The starting design is a nanobody that rests all three of its binding loops (CDRs) on a largely helical face of an AraC family transcriptional regulator from Bacteroidota. All structures and binding effects here are inferred by computation, not observed.

Target sequence: MNKNYMFNVSVDAFARLTGRSLSGFKRDFSKIFKMAPKQWLKEKRLKEAYYLIKTQDKKPSDIYLDLGFENLSHFYSSFKKKFGITTTEV

Starting nanobody: EVQLVESGGGLVQPGGSLRLSCVGSGRLDLYLFMGWYRQAPGQEPEFLARIFSNGVTEYADSVKGRFTISRDLAKSTVYLQMDYLKPEDTAVYYCNALDVLRVRKAWGQGTQVTVSS

A model of the two together, with the target as the first chain:
């Protein structure tokens, strides 16, 4: 299974909800945000994870699937790459 | 659930101006964009303008140059400034937002704008 599968599903839905083809959406999005939609969405969901852990004491094991990560190991590595600290250091 | 509340509609004379407001209940960074549509009786809904989370705007050709979308991040509010209003601008105006986490559009209940002498 592609490790970005759930992010790809969300990007497909964004294209539909904006009335664009997938390729058109990706092109327009990259012009607007200077970043691919999949990468942008991952970063947004990691920021949400930080918020949930810091302010609501949520456990990574309870949230990572809803944020589109396929397994907890990939969530932890992505989180540390983005923030420079582990979820326990938050 | 994100809630959006529009205000600022009313009756205005042709050539006049009106500013609509939309207050969101959630954090604005949770939206890909916020924007405005309108619907006149018997017509299909029409896209007007949207502002993306990074501040970039898009406008429908029909309103470009007359309508301006803006936002106030501190107040979680998006505005639609409407200038040089015409009778054909008469409609219910709706705020919407694309929720990044739930991957769905949220809509306000609408505010009536009537352009009449």
């Amino acid at each position: 299974m592609n490790k970005n599968y759930m992010f790809n599903v969300s990007v497909d839905a964004f294209a539909r909800l904006t009335g664009r083809s997938l390729s058109g959406f990706k092109r327009d999005f990259s012009k607007i945000f200077k970043m691919a939609p999949k990468q942008w969405l991952k970063e947004k969901r990691l920021k949400e994870a930080y918020y949930l852990i810091k302010t609501q004491d949520k456990k990574p094991s309870d949230i990572y699937l809803d944020l589109g990560f396929e397994n907890l190991s990939h969530f932890y590595s992505s989180f540390k790459k983005k923030f420079g600290i582990t979820t326990t250091e938050v | 659930e994100v809630q959006l509340v529009e205000s600022g509609g009313g009756l205005v004379q042709p050539g006049g101006s009106l500013r609509l407001s939309c207050v969101g209940s959630g954090r604005l960074d949770l939206y890909l964009f916020m924007g405005w549509y309108r619907q006149a009786p018997g017509q299909e809904p029409e896209f007007l303008a949207r502002i993306f989370s990074n501040g970039v705007t898009e406008y429908a050709d029909s309103v470009k140059g007359r309508f301006t979308i803006s936002r106030d991040l501190a107040k979680s509010t998006v505005y639609l400034q409407m200038d040089y209003l015409k009778p054909e601008d008469t409609a219910v105006y709706y705020c919407n937002a694309l929720d990044v986490l739930r991957v769905r559009k949220a809509w306000g209940q609408g505010t009536q704008v009537t352009v009449s002498s």

Numbering runs sequentially along each chain, without an antibody scheme. In CDR1, binder Leu32 nestles among target Phe25, Phe29, Phe33 and Trp40. CDR2 covers target Ile32 and Phe33, while CDR3 lies across target Phe14, Leu17, Trp40 and Glu48. Salt bridges join binder Arg27 to target Glu48 and binder Glu58 to target Arg20. Every replacement is made in the binder, on the running best.

## Variant 1

Problem: Predict the consequence of S53D and D99Y for target engagement.

Solution: Probably much weaker engagement. Ser53 in CDR2 only grazes target Phe33 and Trp40, and Asp99 in CDR3 grazes target Phe14. The variant has no reliable pose, so neither replacement can be singled out.

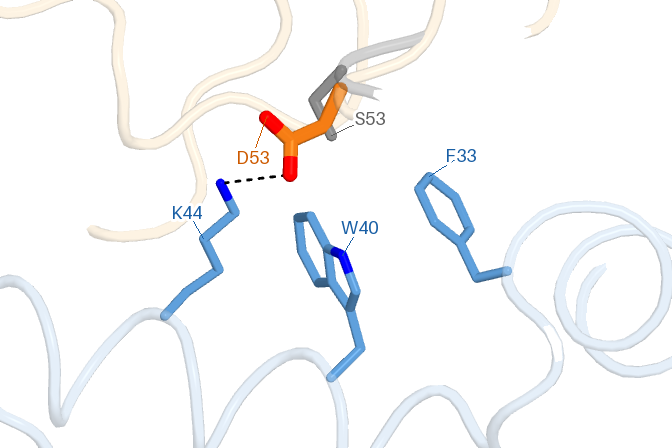
S53D near target Phe33, Trp40 and Lys44, with the old side chain gray, the new one orange and target residues blue. Only one of the repeated predictions is pictured each time, with dashes for its possible hydrogen bonds; a bond that most other predictions lack is treated as absent in the text.

## Variant 2

Problem: What are S53I, L101I and V103A likely to do to binding?

Solution: Likely diminish it. Ile53 now packs against target Phe33. In CDR3, Ile101 adds target Phe7 and Arg45 to Glu48, and Ala103 adds target Val9 to Phe14. Binder Leu32 loses target Phe25, however, so these gains may disturb the central fit.

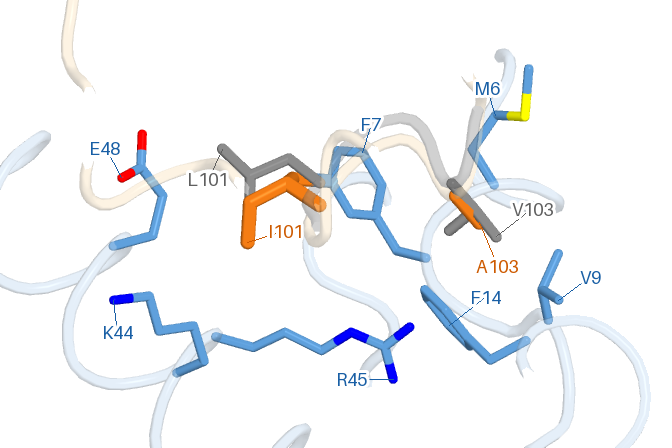
V103A and L101I with target Phe7, Val9, Phe14, Arg45 and Glu48.

## Variant 3

Problem: Do L101Y and R104V render the binder less effective?

Solution: Yes, it is predicted to be less effective. Position 101 leaves target Glu48 for Met6 and Phe7, and binder Phe33 loses target Thr18. Position 104 skims target Leu17 either way. The larger ring may shift the loop.

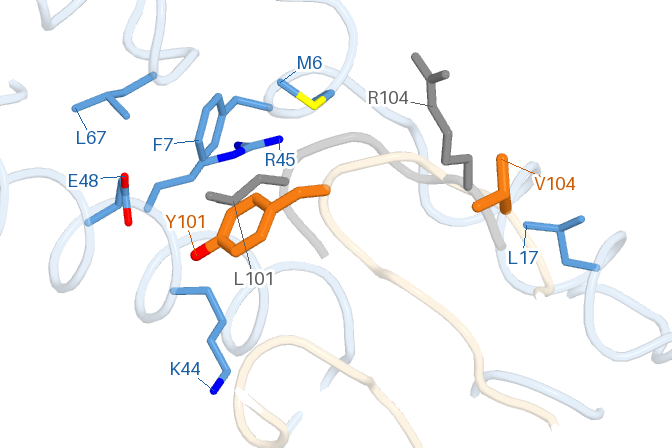
L101Y and R104V with target Met6, Phe7, Leu17 and Glu48.

## Variant 4

Problem: Could L32I and N54V give the binder a tighter hold?

Solution: No, the modelled hold is looser, and the pose is uncertain. Valine lacks the amide with which Asn54 in CDR2 hydrogen-bonds to the backbone of target Ile32. Isoleucine branches earlier than leucine and may fit the aromatic cluster poorly. Either could matter.

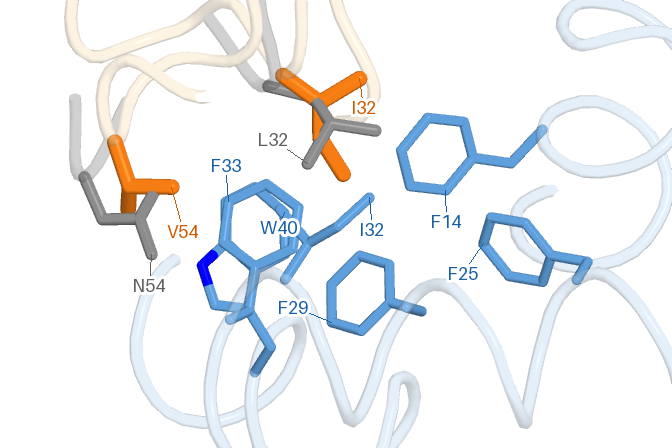
L32I and N54V with target Phe25, Phe29, Ile32, Phe33 and Trp40.

## Variant 5

Problem: Are D99S, L101I and K105E bad news for binding?

Solution: No, good news: predicted binding rises, and this becomes the running best. Ile101 keeps target Glu48 and adds Leu67, and binder residues 100 and 101 both gain backbone hydrogen bonds to target Arg45. Binder Arg102 forms a salt bridge with target Asp66, and binder Leu32 reaches target Phe14.

Ser99 still just brushes target Phe14, while Glu105 stays against target Leu17 without lysine's hydrogen bond. CDR3 seems better seated, but the three replacements share the credit.

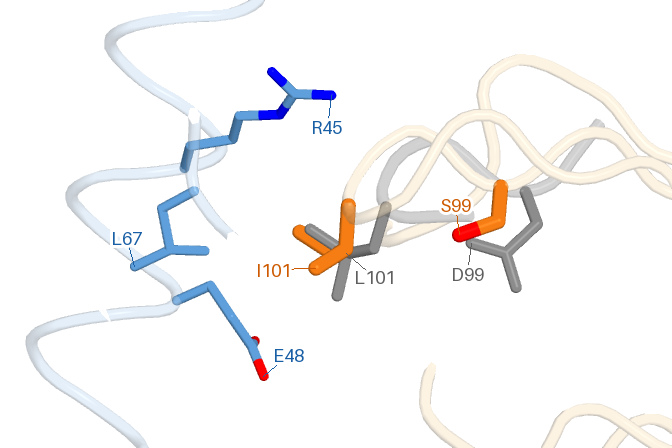
L101I and D99S with target Arg45, Glu48 and Leu67.

## Variant 6

Problem: Predict how V103A alone affects target engagement.

Solution: Probably far weaker engagement. Val103 sits against target Ser10 and Phe14, whereas alanine moves to Met6 and Val9. Binder Phe33 and Tyr37 gain contacts around target Leu17, but binder Leu98 loses that residue and both backbone bonds to target Arg45 vanish. Valine apparently keeps this version of the loop in place.

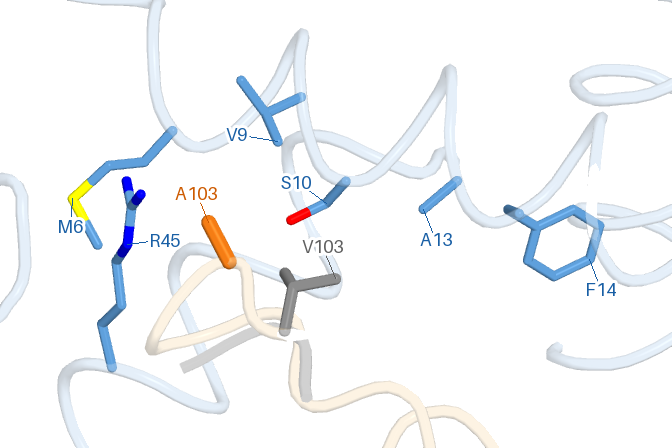
V103A with target Met6, Val9, Ser10, Phe14 and Arg45.

## Variant 7

Problem: What is F52W likely to do to binding?

Solution: Likely enhance it, and Trp52 joins the running best. This CDR2 residue retains target Ile32 and Phe33 and now reaches Phe25. The broader ring plausibly covers more of the hydrophobic patch.

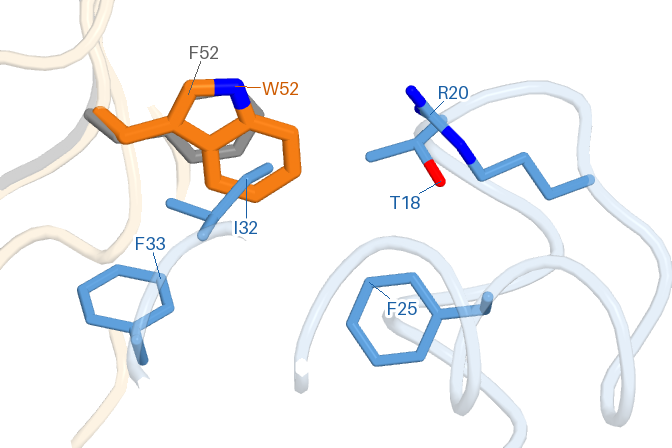
F52W with target Phe25, Ile32 and Phe33.

## Variant 8

Problem: Do L32G and W52L make the binder less effective?

Solution: Yes, far less effective in the prediction, with no dependable pose. Glycine removes the side chain that touches target Phe14, Phe29, Phe33 and Trp40, and leucine shrinks the cover over target Phe25, Ile32 and Phe33. Too little hydrophobic bulk probably remains.

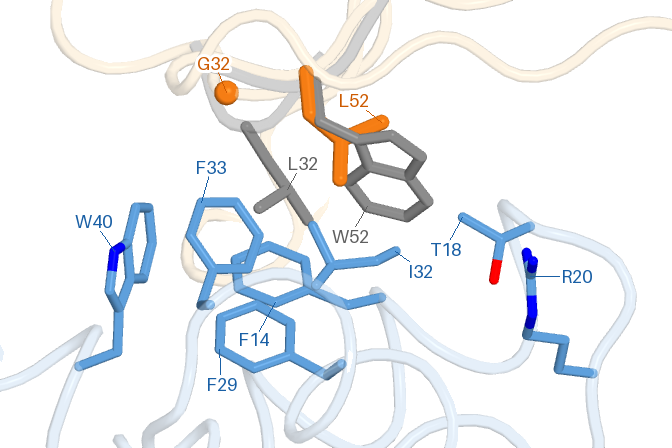
W52L and L32G laid onto the earlier pose, with target Phe14, Phe29, Ile32, Phe33 and Trp40.

## Variant 9

Problem: Could L98A and V103A tighten the hold on the target?

Solution: Yes, a tighter hold is predicted, and both enter the running best. Ala98 in CDR3 keeps target Phe14 but releases Leu17, and Ala103 preserves valine's contacts with target Ser10 and Phe14. Binder Leu30 gains target Glu48, while binder Val100 leaves target Phe14.

V103A fares badly in variant 6, so context matters. Trimming both positions may let the loop settle, though Trp52 is also present now.

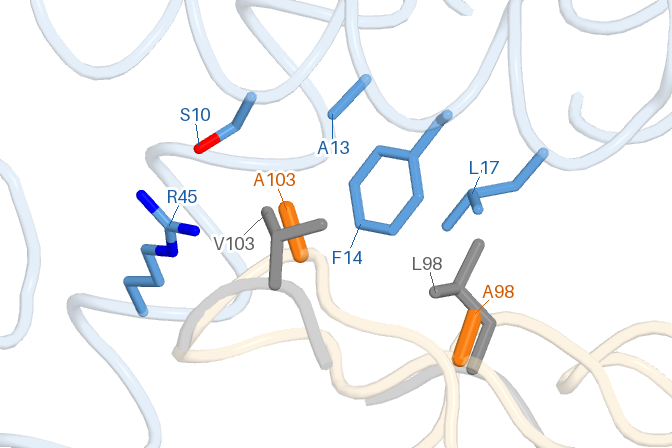
V103A and L98A with target Ser10, Phe14 and Leu17.

## Variant 10

Problem: Do R27W and R50L spell trouble for binding?

Solution: Yes, predicted binding suffers greatly. Arg27 in CDR1 pairs with target Glu48 and lies against Tyr51, but tryptophan finds no lasting contact. Leu50 in CDR2 keeps target Thr18 and removes a positive charge near target Arg20. That relief seems outweighed, as backbone bonds to target Lys44 and Arg45 also go.

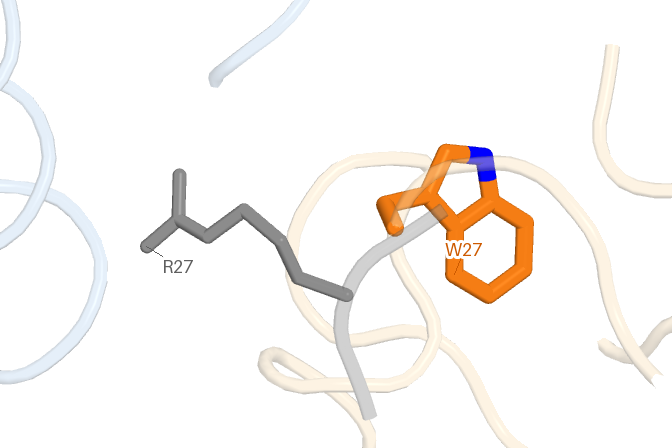
R27W, with the old binder laid onto the new pose and no target residue near enough to draw.

## Variant 11

Problem: Predict the consequence of I101Y and A103I for engagement.

Solution: Probably much weaker engagement. Tyr101 keeps target Glu48 and Leu67 but trades the backbone bond to target Arg45 for a hydrogen bond to Glu48. Ile103 leaves target Ser10 and Phe14 for Ala13. The added bulk may unseat CDR3.

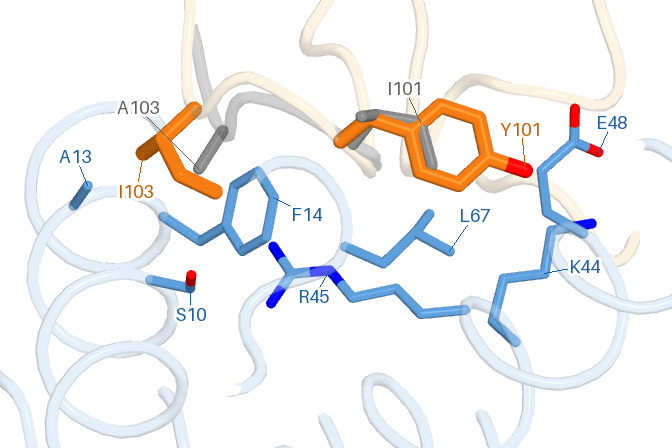
I101Y and A103I with target Ser10, Ala13, Phe14, Arg45, Glu48 and Leu67.

## Variant 12

Problem: What is N54R likely to do to binding?

Solution: Likely diminish it. Asn54 bonds to the backbone of target Ile32 and touches target Phe33, while arginine bonds to both backbones and packs against both residues. These richer contacts do not explain the decline.

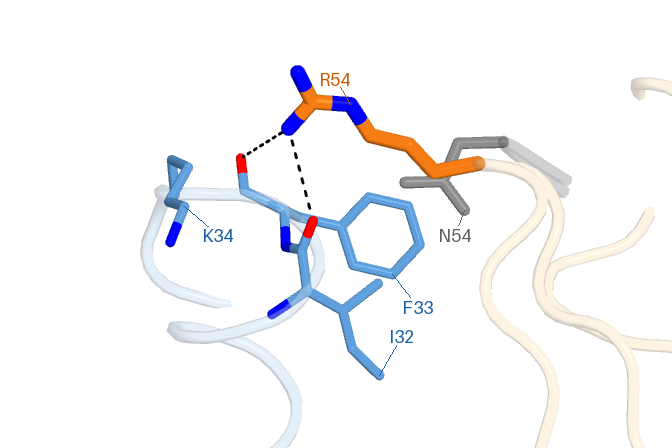
N54R with target Ile32, Phe33 and Lys34.

## Variant 13

Problem: Do R50F and V100I leave the binder less effective?

Solution: Yes, by prediction. Phe50 keeps target Thr18 without the like charge beside Arg20, and Ile100 repeats valine's contacts with target Trp40, Lys44 and Arg45. Binder Phe33 gains target Leu17, but binder Asp29 loses its backbone bond to target Lys44, which may be the cost.

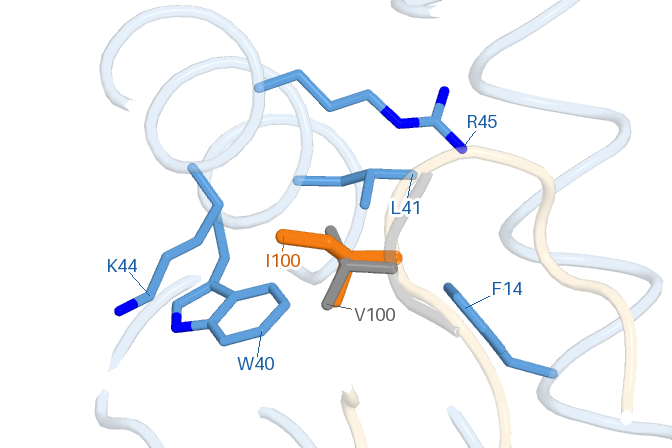
V100I with target Trp40, Lys44 and Arg45.

## Variant 14

Problem: Could N54Y and R104A give a tighter hold?

Solution: No, the expected hold is much looser. Tyr54 stays on target Phe33 but hydrogen-bonds to target Trp40 instead of the Ile32 backbone. Position 104 still only skims target Leu17. The change at 54 is the likelier cause, though it is not isolated.

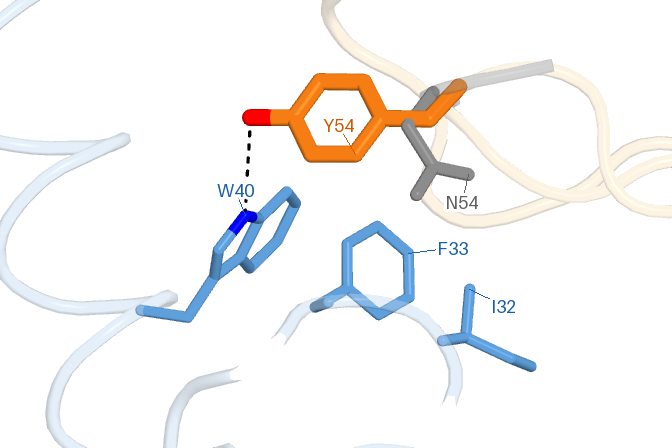
N54Y with target Ile32, Phe33 and Trp40.

## Variant 15

Problem: Are L32A, E58Y and V100D bad news for binding?

Solution: Yes, predicted binding falls sharply, and no trustworthy pose emerges. Ala32 offers the target's aromatic cluster little, Tyr58 cannot form the salt bridge to target Arg20, and Asp100 puts charge where valine meets target Trp40. All three could contribute.

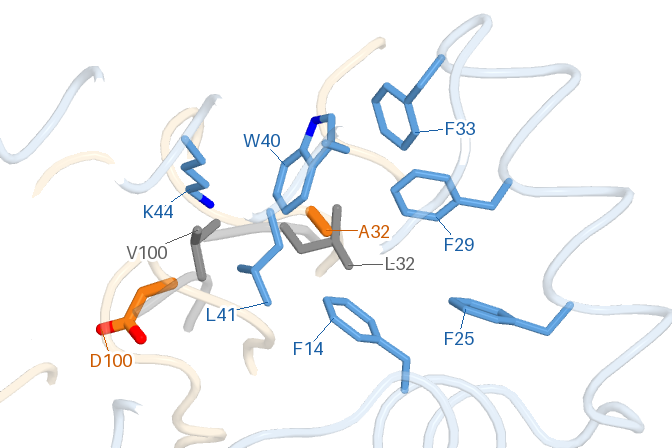
L32A and V100D with target Phe14, Phe29, Phe33, Trp40 and Lys44.

## Variant 16

Problem: Predict what R27Y, S53E and S99R do to engagement.

Solution: Probably far weaker engagement. Glu53 now packs on target Phe33 and Trp40 and pairs with target Lys44, binder Arg102 pairs with target Asp66, and position 99 remains marginal. Yet Tyr27 keeps only target Tyr51, forfeiting Glu48, and binder Ile101 loses its bond to target Arg45. The new salt bridges apparently do not compensate.

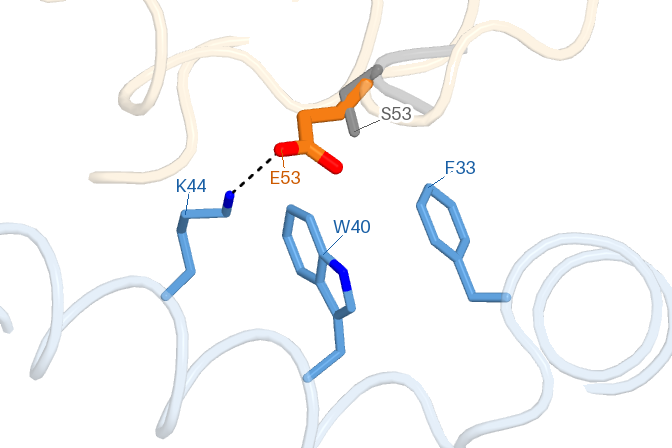
S53E with target Phe33, Trp40 and Lys44.

## Variant 17

Problem: What are L30H, L32N and V100E likely to do to binding?

Solution: Likely diminish it greatly, leaving the pose unresolved. Leu30 rests on target Glu48, Leu32 in the aromatic cluster and Val100 on target Trp40 and Lys44. Polar side chains are probably costly to bury at such sites.

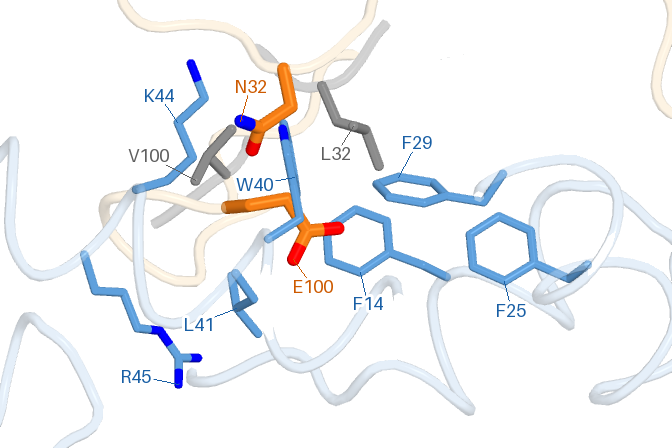
V100E and L32N with target Phe14, Phe29, Trp40 and Lys44.

## What the target favors

The best design overall is variant 9, carrying F52W, L98A, D99S, L101I, V103A and K105E. It is predicted to bind far better than the start, with a confidently modelled interface.

Final nanobody: EVQLVESGGGLVQPGGSLRLSCVGSGRLDLYLFMGWYRQAPGQEPEFLARIWSNGVTEYADSVKGRFTISRDLAKSTVYLQMDYLKPEDTAVYYCNAASVIRAREAWGQGTQVTVSS

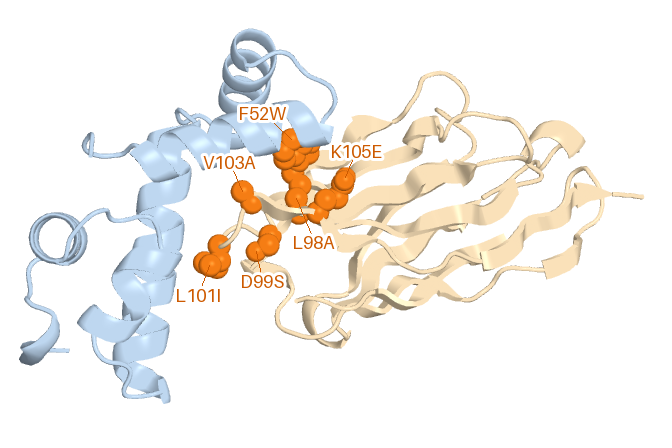
The final complex, with the target pale blue, the binder pale orange and side chains that differ from the start as orange spheres.

The predictions favor hydrophobic cover for the target's aromatic patch: binder Leu32 among Phe14, Phe29, Phe33 and Trp40, and binder Trp52 over Phe25, Ile32 and Phe33. In CDR3 they favor aliphatic Val100 and Ile101, whose backbones bond to target Arg45, with small alanines together at 98 and 103 against target Phe14. Around the edge, they favor keeping binder Arg27 with target Glu48, binder Glu58 with target Arg20, and compact binder Asn54 on the backbone of target Ile32.

They disfavor shrinking or polarizing binder position 32, acidic residues at 100, tyrosine at 101 and long or bulky side chains at 54, although most of this evidence comes from combined replacements. Extra contacts alone do not improve the predictions, especially when they come at the expense of the backbone bonds to target Lys44 and Arg45.